# Swapping side chains on a minibinder for isopentenyl-diphosphate delta-isomerase

The target, isopentenyl-diphosphate delta-isomerase: MEKVILVDERDNIVGTMEKLEAHKKGLLHRAFSILLFNSKGELLLQKRAASKYHSAGLWTNACCSHPLPEESMEHATRRKLLQEMGIDLQPEYAYKFIYKARLDNDLTEHELDHVFTAVFDGTPVINTDEVEAWKYIDIASLKQDIADNPDHYTFWFKLILDHPELALLPV

The starting binder, 78 residues long: SYFIVDSEEFLEIIRLFLESKGLPPDEMSVDDYWEYLQDQENFREFEEFARKYLIENGELDPDDDGFLVFVTDESDLQ

Here is the predicted structure of the unmutated complex.
């Protein structure tokens, strides 16, 4: 069973727990989200596979997941990006934030989400067990599509895009 | 569906909620707010309070049954 790293609000490790149990109990745990931009400033998105336990079939940032116990964020981000999108690079930390939401399926998302970024100009090789589709999209078109079709996108992706620190990132 | 309560509004609502419970938000950090909400019943009560607040302020339709997403930016943590 996959475990997550439990943290306090200051990102200090307070324990580990099986991933599903942490979501059932609504406990704060480490997570990361990876944003990949190409040299034209377009964002690489993934469409979550139909088999995902929540938010299946929704569009989101290039990769989001959790570090394993005793795994650094740097190692985890590189590992999952390769596993899901076939992209081998080391993204760079940008910012972090906490969110909490009680979902419809008796699960609670409670994450200290660490946002990482990198430039990637290639074509991903998706792992279809995790990722159904991919695309590049310019930021203006993306924001318009989210406004017109909010239910097509994960809620954490909207949080990430609306965060003031994102406006300060080089593109 | 969902409704996002950004960090500034979360902090406003949680302070009002804690006051309604007889707790002193001005003596508590943002970390203390999240610690209070770790209890499932406290979070459920807070969600109900927040939904009522948002409806009363015209930010949320009374018929909207989507979940609320509460956010705290790193710069707002103590």

The site centres on a target strand running from Lys96 to Asp104. Nearby are the target's helical residues Phe155 and Leu159, and loops carrying Glu9, Arg10, Leu28 and His163. The binder lays its second strand along the target strand, while its first strand and its second and third helices meet the surrounding surface.

All structures and effects on binding here are computed, not measured.

## Along the target's strand

Problem: Would the binder be predicted to bind better or worse after F67K?

Solution: Better, in the prediction. On the binder's second strand, Phe67 rests against target Ala101, Leu103 and Phe155. Lys67 keeps the Leu103 contact, lies along target Arg102 and forms a salt bridge with target Asp104. Lysine's long carbon stem and charged tip probably suit this border between nonpolar and charged surface. Elsewhere, binder Gln38 gains a hydrogen bond to the backbone of target Leu28. F67K is carried forward.

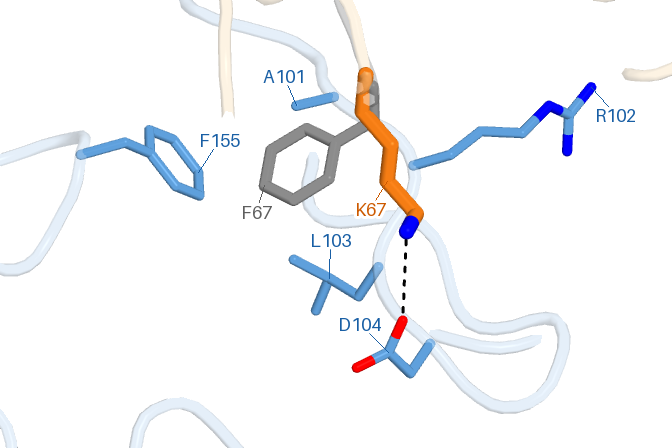
F67K, with the old side chain in gray, the new one in orange, and target Ala101, Arg102, Leu103, Asp104 and Phe155 in blue. Only one of the repeated predictions is pictured each time, with dashes for its possible hydrogen bonds; the text counts only contacts that most of the models share.

Problem: With W34K, would the binder be expected to hold the target more firmly?

Solution: No, the predicted hold is far weaker. Trp34, on the binder's second helix, spreads across target Glu9, Ile98, Lys100 and His110. Lys34 reaches only Glu9, with which it forms a salt bridge. That charge pair apparently cannot replace a broad ring touching several parts of the site. Trp34 stays.

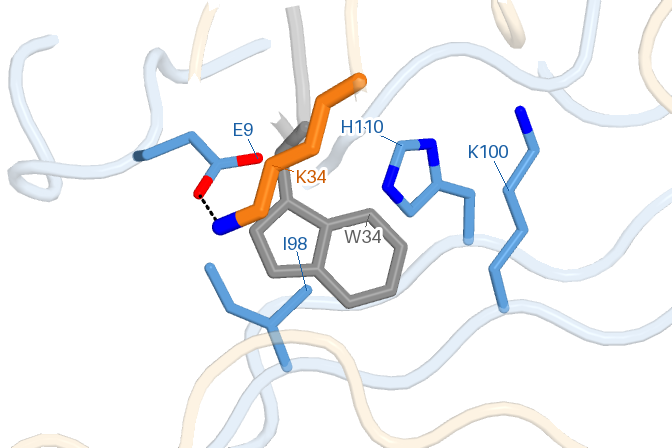
W34K beside target Glu9, Ile98, Lys100 and His110.

Problem: How does F43I compare with the best design so far in predicted affinity?

Solution: It is predicted to fall far short. Phe43, on the binder's third helix, lies against target Lys100 and Arg102, whereas Ile43 only grazes Lys100. The shorter, branched side chain probably lacks the reach and flat face to cover these long residues. Phe43 stays.

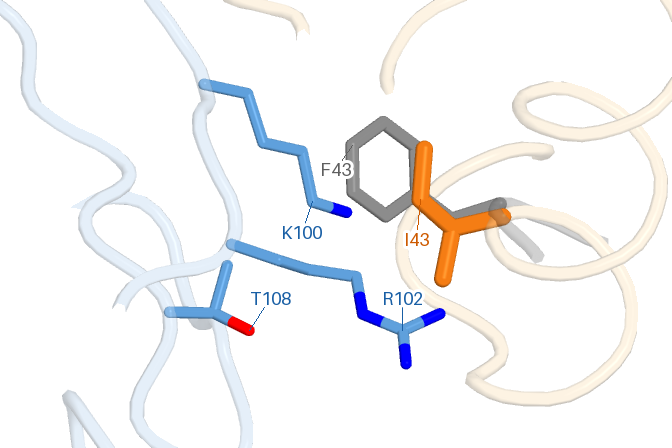
F43I beside target Lys100, Arg102 and Thr108.

Problem: If T72W goes into the binder, is the modelled complex more or less stable?

Solution: Less stable, as modelled. On the binder's second strand, both residues make a backbone hydrogen bond with target Ile98. Trp72 adds packing against target Ile98 and Lys100, but binder Trp34 loses touch with target Ile98 and His110. The new ring may be competing for surface that is already occupied. Thr72 stays.

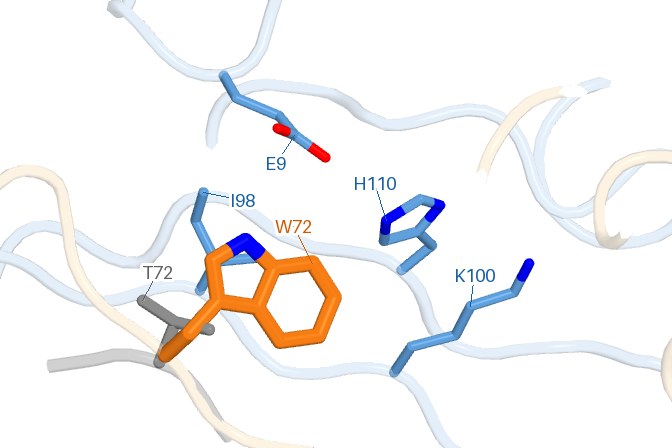
T72W beside target Glu9, Ile98, Lys100 and His110.

Problem: Does E47A improve predicted recognition of the target?

Solution: No, predicted recognition worsens sharply. Glu47, on the binder's third helix, leans on target Arg102 and forms a salt bridge with it. Ala47 makes no lasting target contact. Leaving the arginine without this acidic partner is the likely cost, and Glu47 stays.

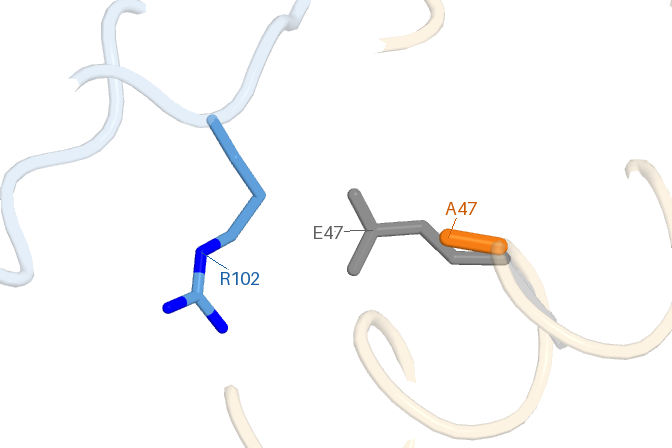
E47A beside target Arg102.

Problem: True or false: V71I would cost the binder some of its predicted binding.

Solution: True, predicted binding drops. Val71, on the binder's second strand, touches target Leu159. Ile71 keeps that contact and also reaches target Phe97, while binder Gln38 loses its hydrogen bond to target Leu28. The extra bulk may shift the binder a little, so an added nonpolar contact need not be a net gain. Val71 stays.

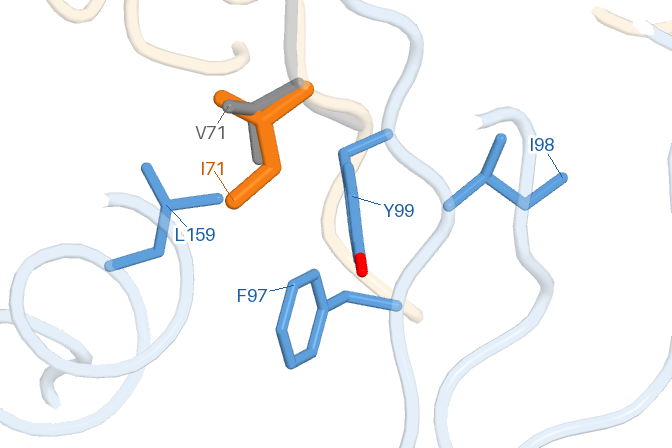
V71I beside target Phe97, Ile98, Tyr99 and Leu159.

Problem: After V69D, should the modelled binder bind better or worse?

Solution: Far worse, according to the prediction. Val69, on the binder's second strand, nestles among target Tyr99, Ala101 and Phe155. The Asp69 variant cannot be placed reliably on the target, so its contacts are unknown. A plausible cause is the cost of taking a charged group out of water and into a largely nonpolar patch. Val69 stays.

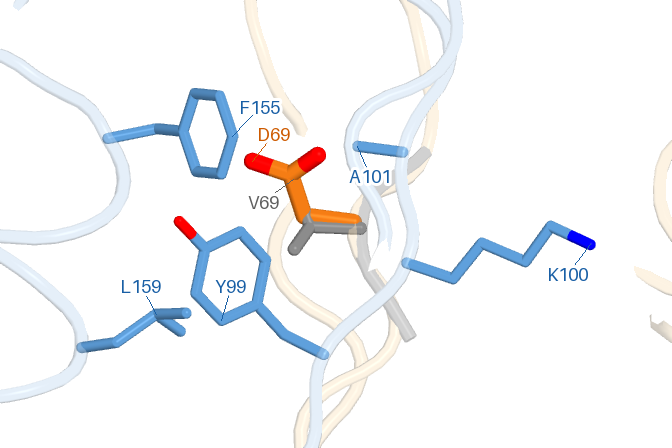
V69D, overlaid on the earlier design's pose, with target Tyr99, Lys100, Ala101, Phe155 and Leu159.

Problem: Would W34Q give the binder a firmer predicted grip?

Solution: No, the expected grip is much looser. Binder Trp34 spans target Glu9, Ile98, Lys100 and His110, but with glutamine no trustworthy arrangement of the complex emerges. Both a charged and a neutral polar replacement fare badly, which suggests that the large aromatic surface is what matters. The swap is dropped.

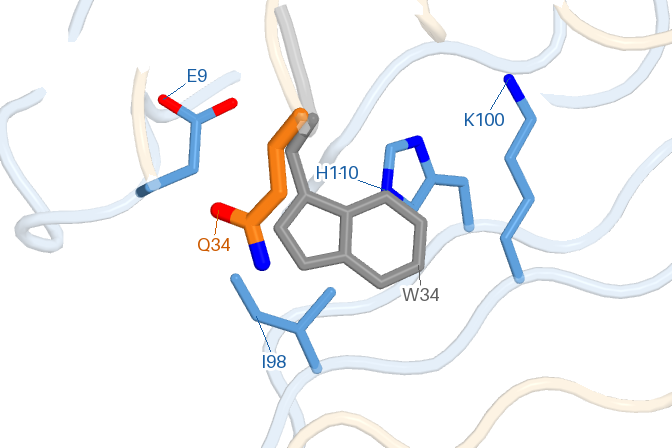
W34Q, overlaid on the earlier design's pose, with target Glu9, Ile98, Lys100 and His110.

Problem: Where does F70R stand against the best design so far in computed affinity?

Solution: Its computed affinity is far lower. Phe70, on the binder's second strand, pairs backbone to backbone with target Lys100. Arginine could in principle make the same hydrogen bond, yet the variant's position on the target is uncertain, leaving no contacts to explain the result. Repulsion from Lys100 and poorer packing within the binder are both possible. Phe70 stays.

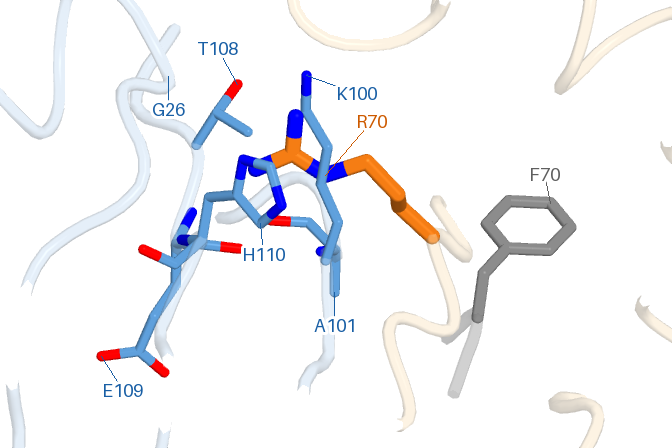
F70R, overlaid on the earlier design's pose, with target Gly26, Lys100, Ala101, Thr108, Glu109 and His110.

## The binder's helices and the neighbouring strand

Problem: Is the complex expected to be more or less stable with R44Y?

Solution: More stable, in the prediction. Arg44, on the binder's third helix, only brushes target Arg102, while Tyr44 settles against it. Trading a like charge for an aromatic ring probably gives the arginine a more favourable neighbour. Binder Phe43 gives up its own Arg102 contact, but binder Trp34 now reaches target Tyr99, and binder Val71 reaches target Phe97 and Tyr99. R44Y is carried forward with F67K.

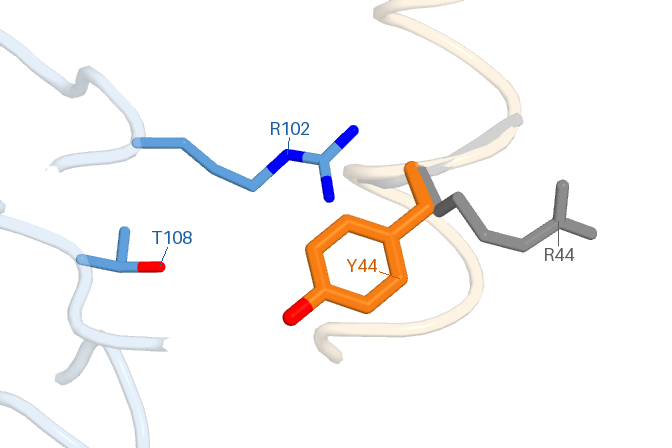
R44Y beside target Arg102 and Thr108.

Problem: Does Q40N bring improved recognition in the model?

Solution: No, modelled recognition worsens. Gln40, on the binder's third helix, rests on target Lys25 and hydrogen-bonds to target Lys100 and Thr108. Asn40 merely skims target Lys24 and Lys25. It carries the same amide on a stem one carbon shorter, apparently too short to reach those partners. Gln40 stays.

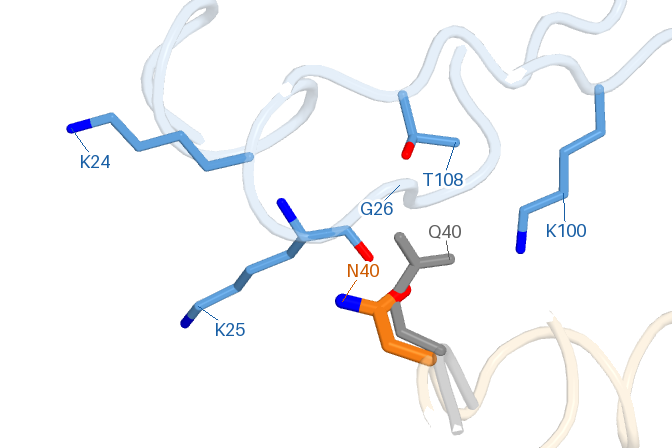
Q40N beside target Lys24, Lys25, Gly26, Lys100 and Thr108.

Problem: True or false: T72L is predicted to weaken binding.

Solution: True, and the predicted loss is large. Binder Leu72 keeps the backbone hydrogen bond with target Ile98 and adds packing against it. However, the binder's second helix loses contacts with target Glu9, Tyr99 and Leu28. As with tryptophan, a bulkier residue seems to disturb that helix, and threonine's branched shape may also suit the strand better. The contacts do not explain why leucine brings the larger setback. Thr72 stays.

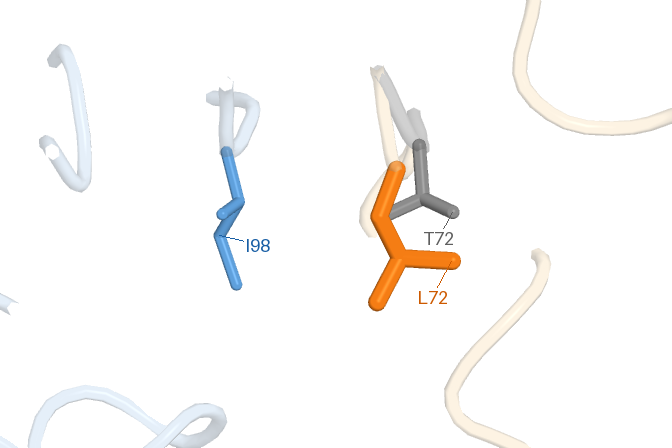
T72L beside target Ile98.

Problem: Would predicted binding be better or worse after Q38S?

Solution: Worse, the prediction indicates. Gln38, on the binder's second helix, hydrogen-bonds to the backbone of target Leu28 and lies against target His110. Ser38 does neither and makes only glancing contact with target Lys25 and Lys100. Serine is polar too, but probably cannot span the gap. Gln38 stays.

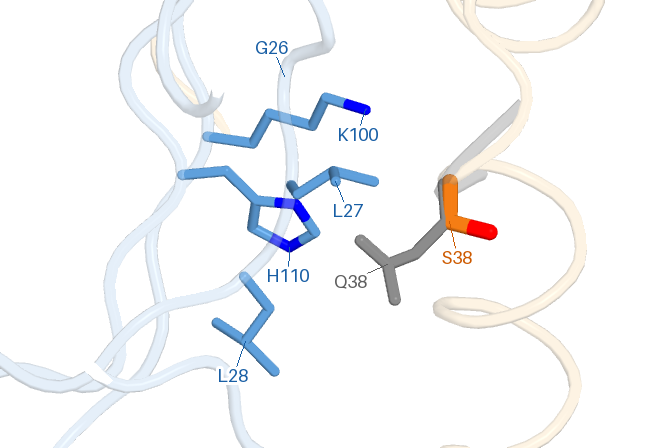
Q38S beside target Gly26, Leu27, Leu28, Lys100 and His110.

## Around the target's loops

Problem: With D73N, would the modelled binder hold on more firmly?

Solution: Yes, it is predicted to hold more firmly. On the binder's second strand, Asp73 and Asn73 both touch target His163 and hydrogen-bond to it, so the contacts do not explain the gain. One possibility is that a neutral amide is easier than an acid to shield partly from water. D73N is carried forward with F67K and R44Y.

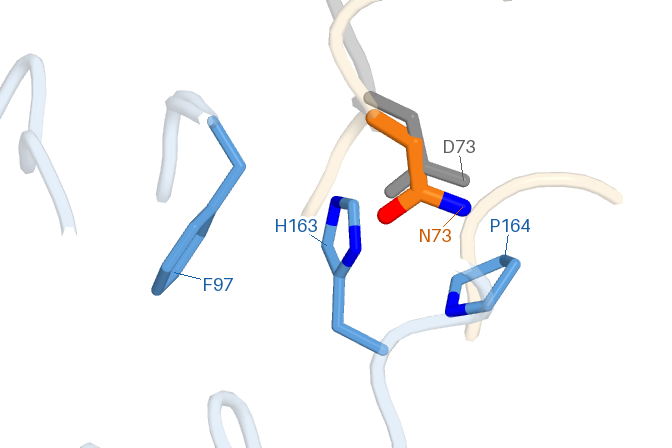
D73N beside target Phe97, His163 and Pro164.

Problem: How does the expected affinity of V30P compare with that of the best design so far?

Solution: It is expected to fall short. Neither valine nor proline at this spot on the binder's second helix keeps contact with the target, so the effect is probably indirect. Binder Asp31 gains packing against target Arg10, while binder Trp34 and Val71 both lose target Tyr99. Proline's constrained backbone may alter how the helix sits. Val30 stays.

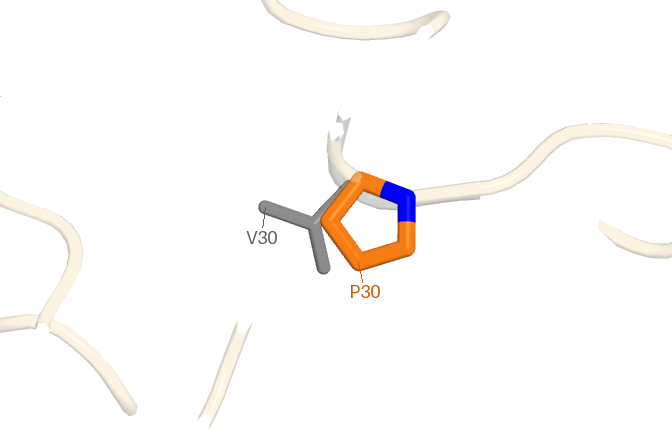
V30P on the binder, with no target residue close enough to be drawn.

Problem: If Q38S goes into the binder now that it carries Asn73, is the computed complex more or less stable?

Solution: Less stable in the prediction, as in the earlier round. Binder Ser38 again gives up the hydrogen bond to target Leu28 and the contact with target His110, and scarcely meets target Lys25 and Lys100. The repeat supports the idea that this position needs glutamine's reach. The swap is dropped.

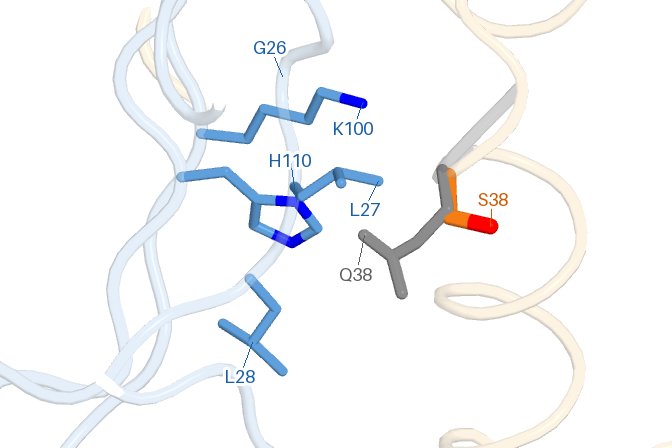
Q38S with target Gly26, Leu27, Leu28, Lys100 and His110.

## The whole interface

The best design overall is F67K/R44Y/D73N. It is predicted to bind far better than the starting binder, and its interface is modelled with confidence.

Its sequence: SYFIVDSEEFLEIIRLFLESKGLPPDEMSVDDYWEYLQDQENFYEFEEFARKYLIENGELDPDDDGKLVFVTNESDLQ

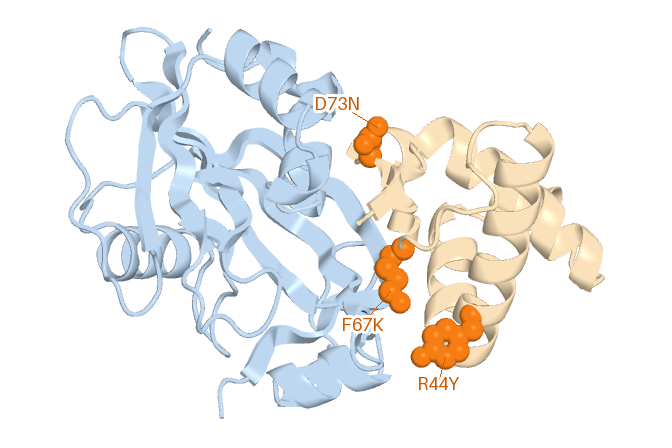
The whole final complex, with the target in pale blue, the binder in pale orange and the side chains changed by F67K/R44Y/D73N as orange spheres.

The predictions favour a binder strand that pairs with target Lys100 and Ile98 through the backbones of Phe70 and Thr72. Compact nonpolar valines at binder positions 69 and 71 face the patch formed by target Tyr99, Ala101, Phe155 and Leu159. At that strand's ends, neutral Asn73 is preferred to aspartate beside target His163, and Lys67 to phenylalanine, although its salt bridge with target Asp104 is absent from the final model.

On the binder's helices, they favour broad aromatic rings: Trp34 across target Glu9, Ile98, Tyr99, Lys100 and His110, Phe43 against target Lys100, and Tyr44 against target Arg102, which also pairs with the binder's acidic Glu47. Binder Gln38 and Gln40 supply amides long enough to reach their hydrogen-bond partners.

The predictions argue against replacing the binder's rings at 34, 43 and 70, putting an acid at 69, removing the acid at 47, shortening either glutamine, adding bulk at 71 or 72, and placing proline at 30.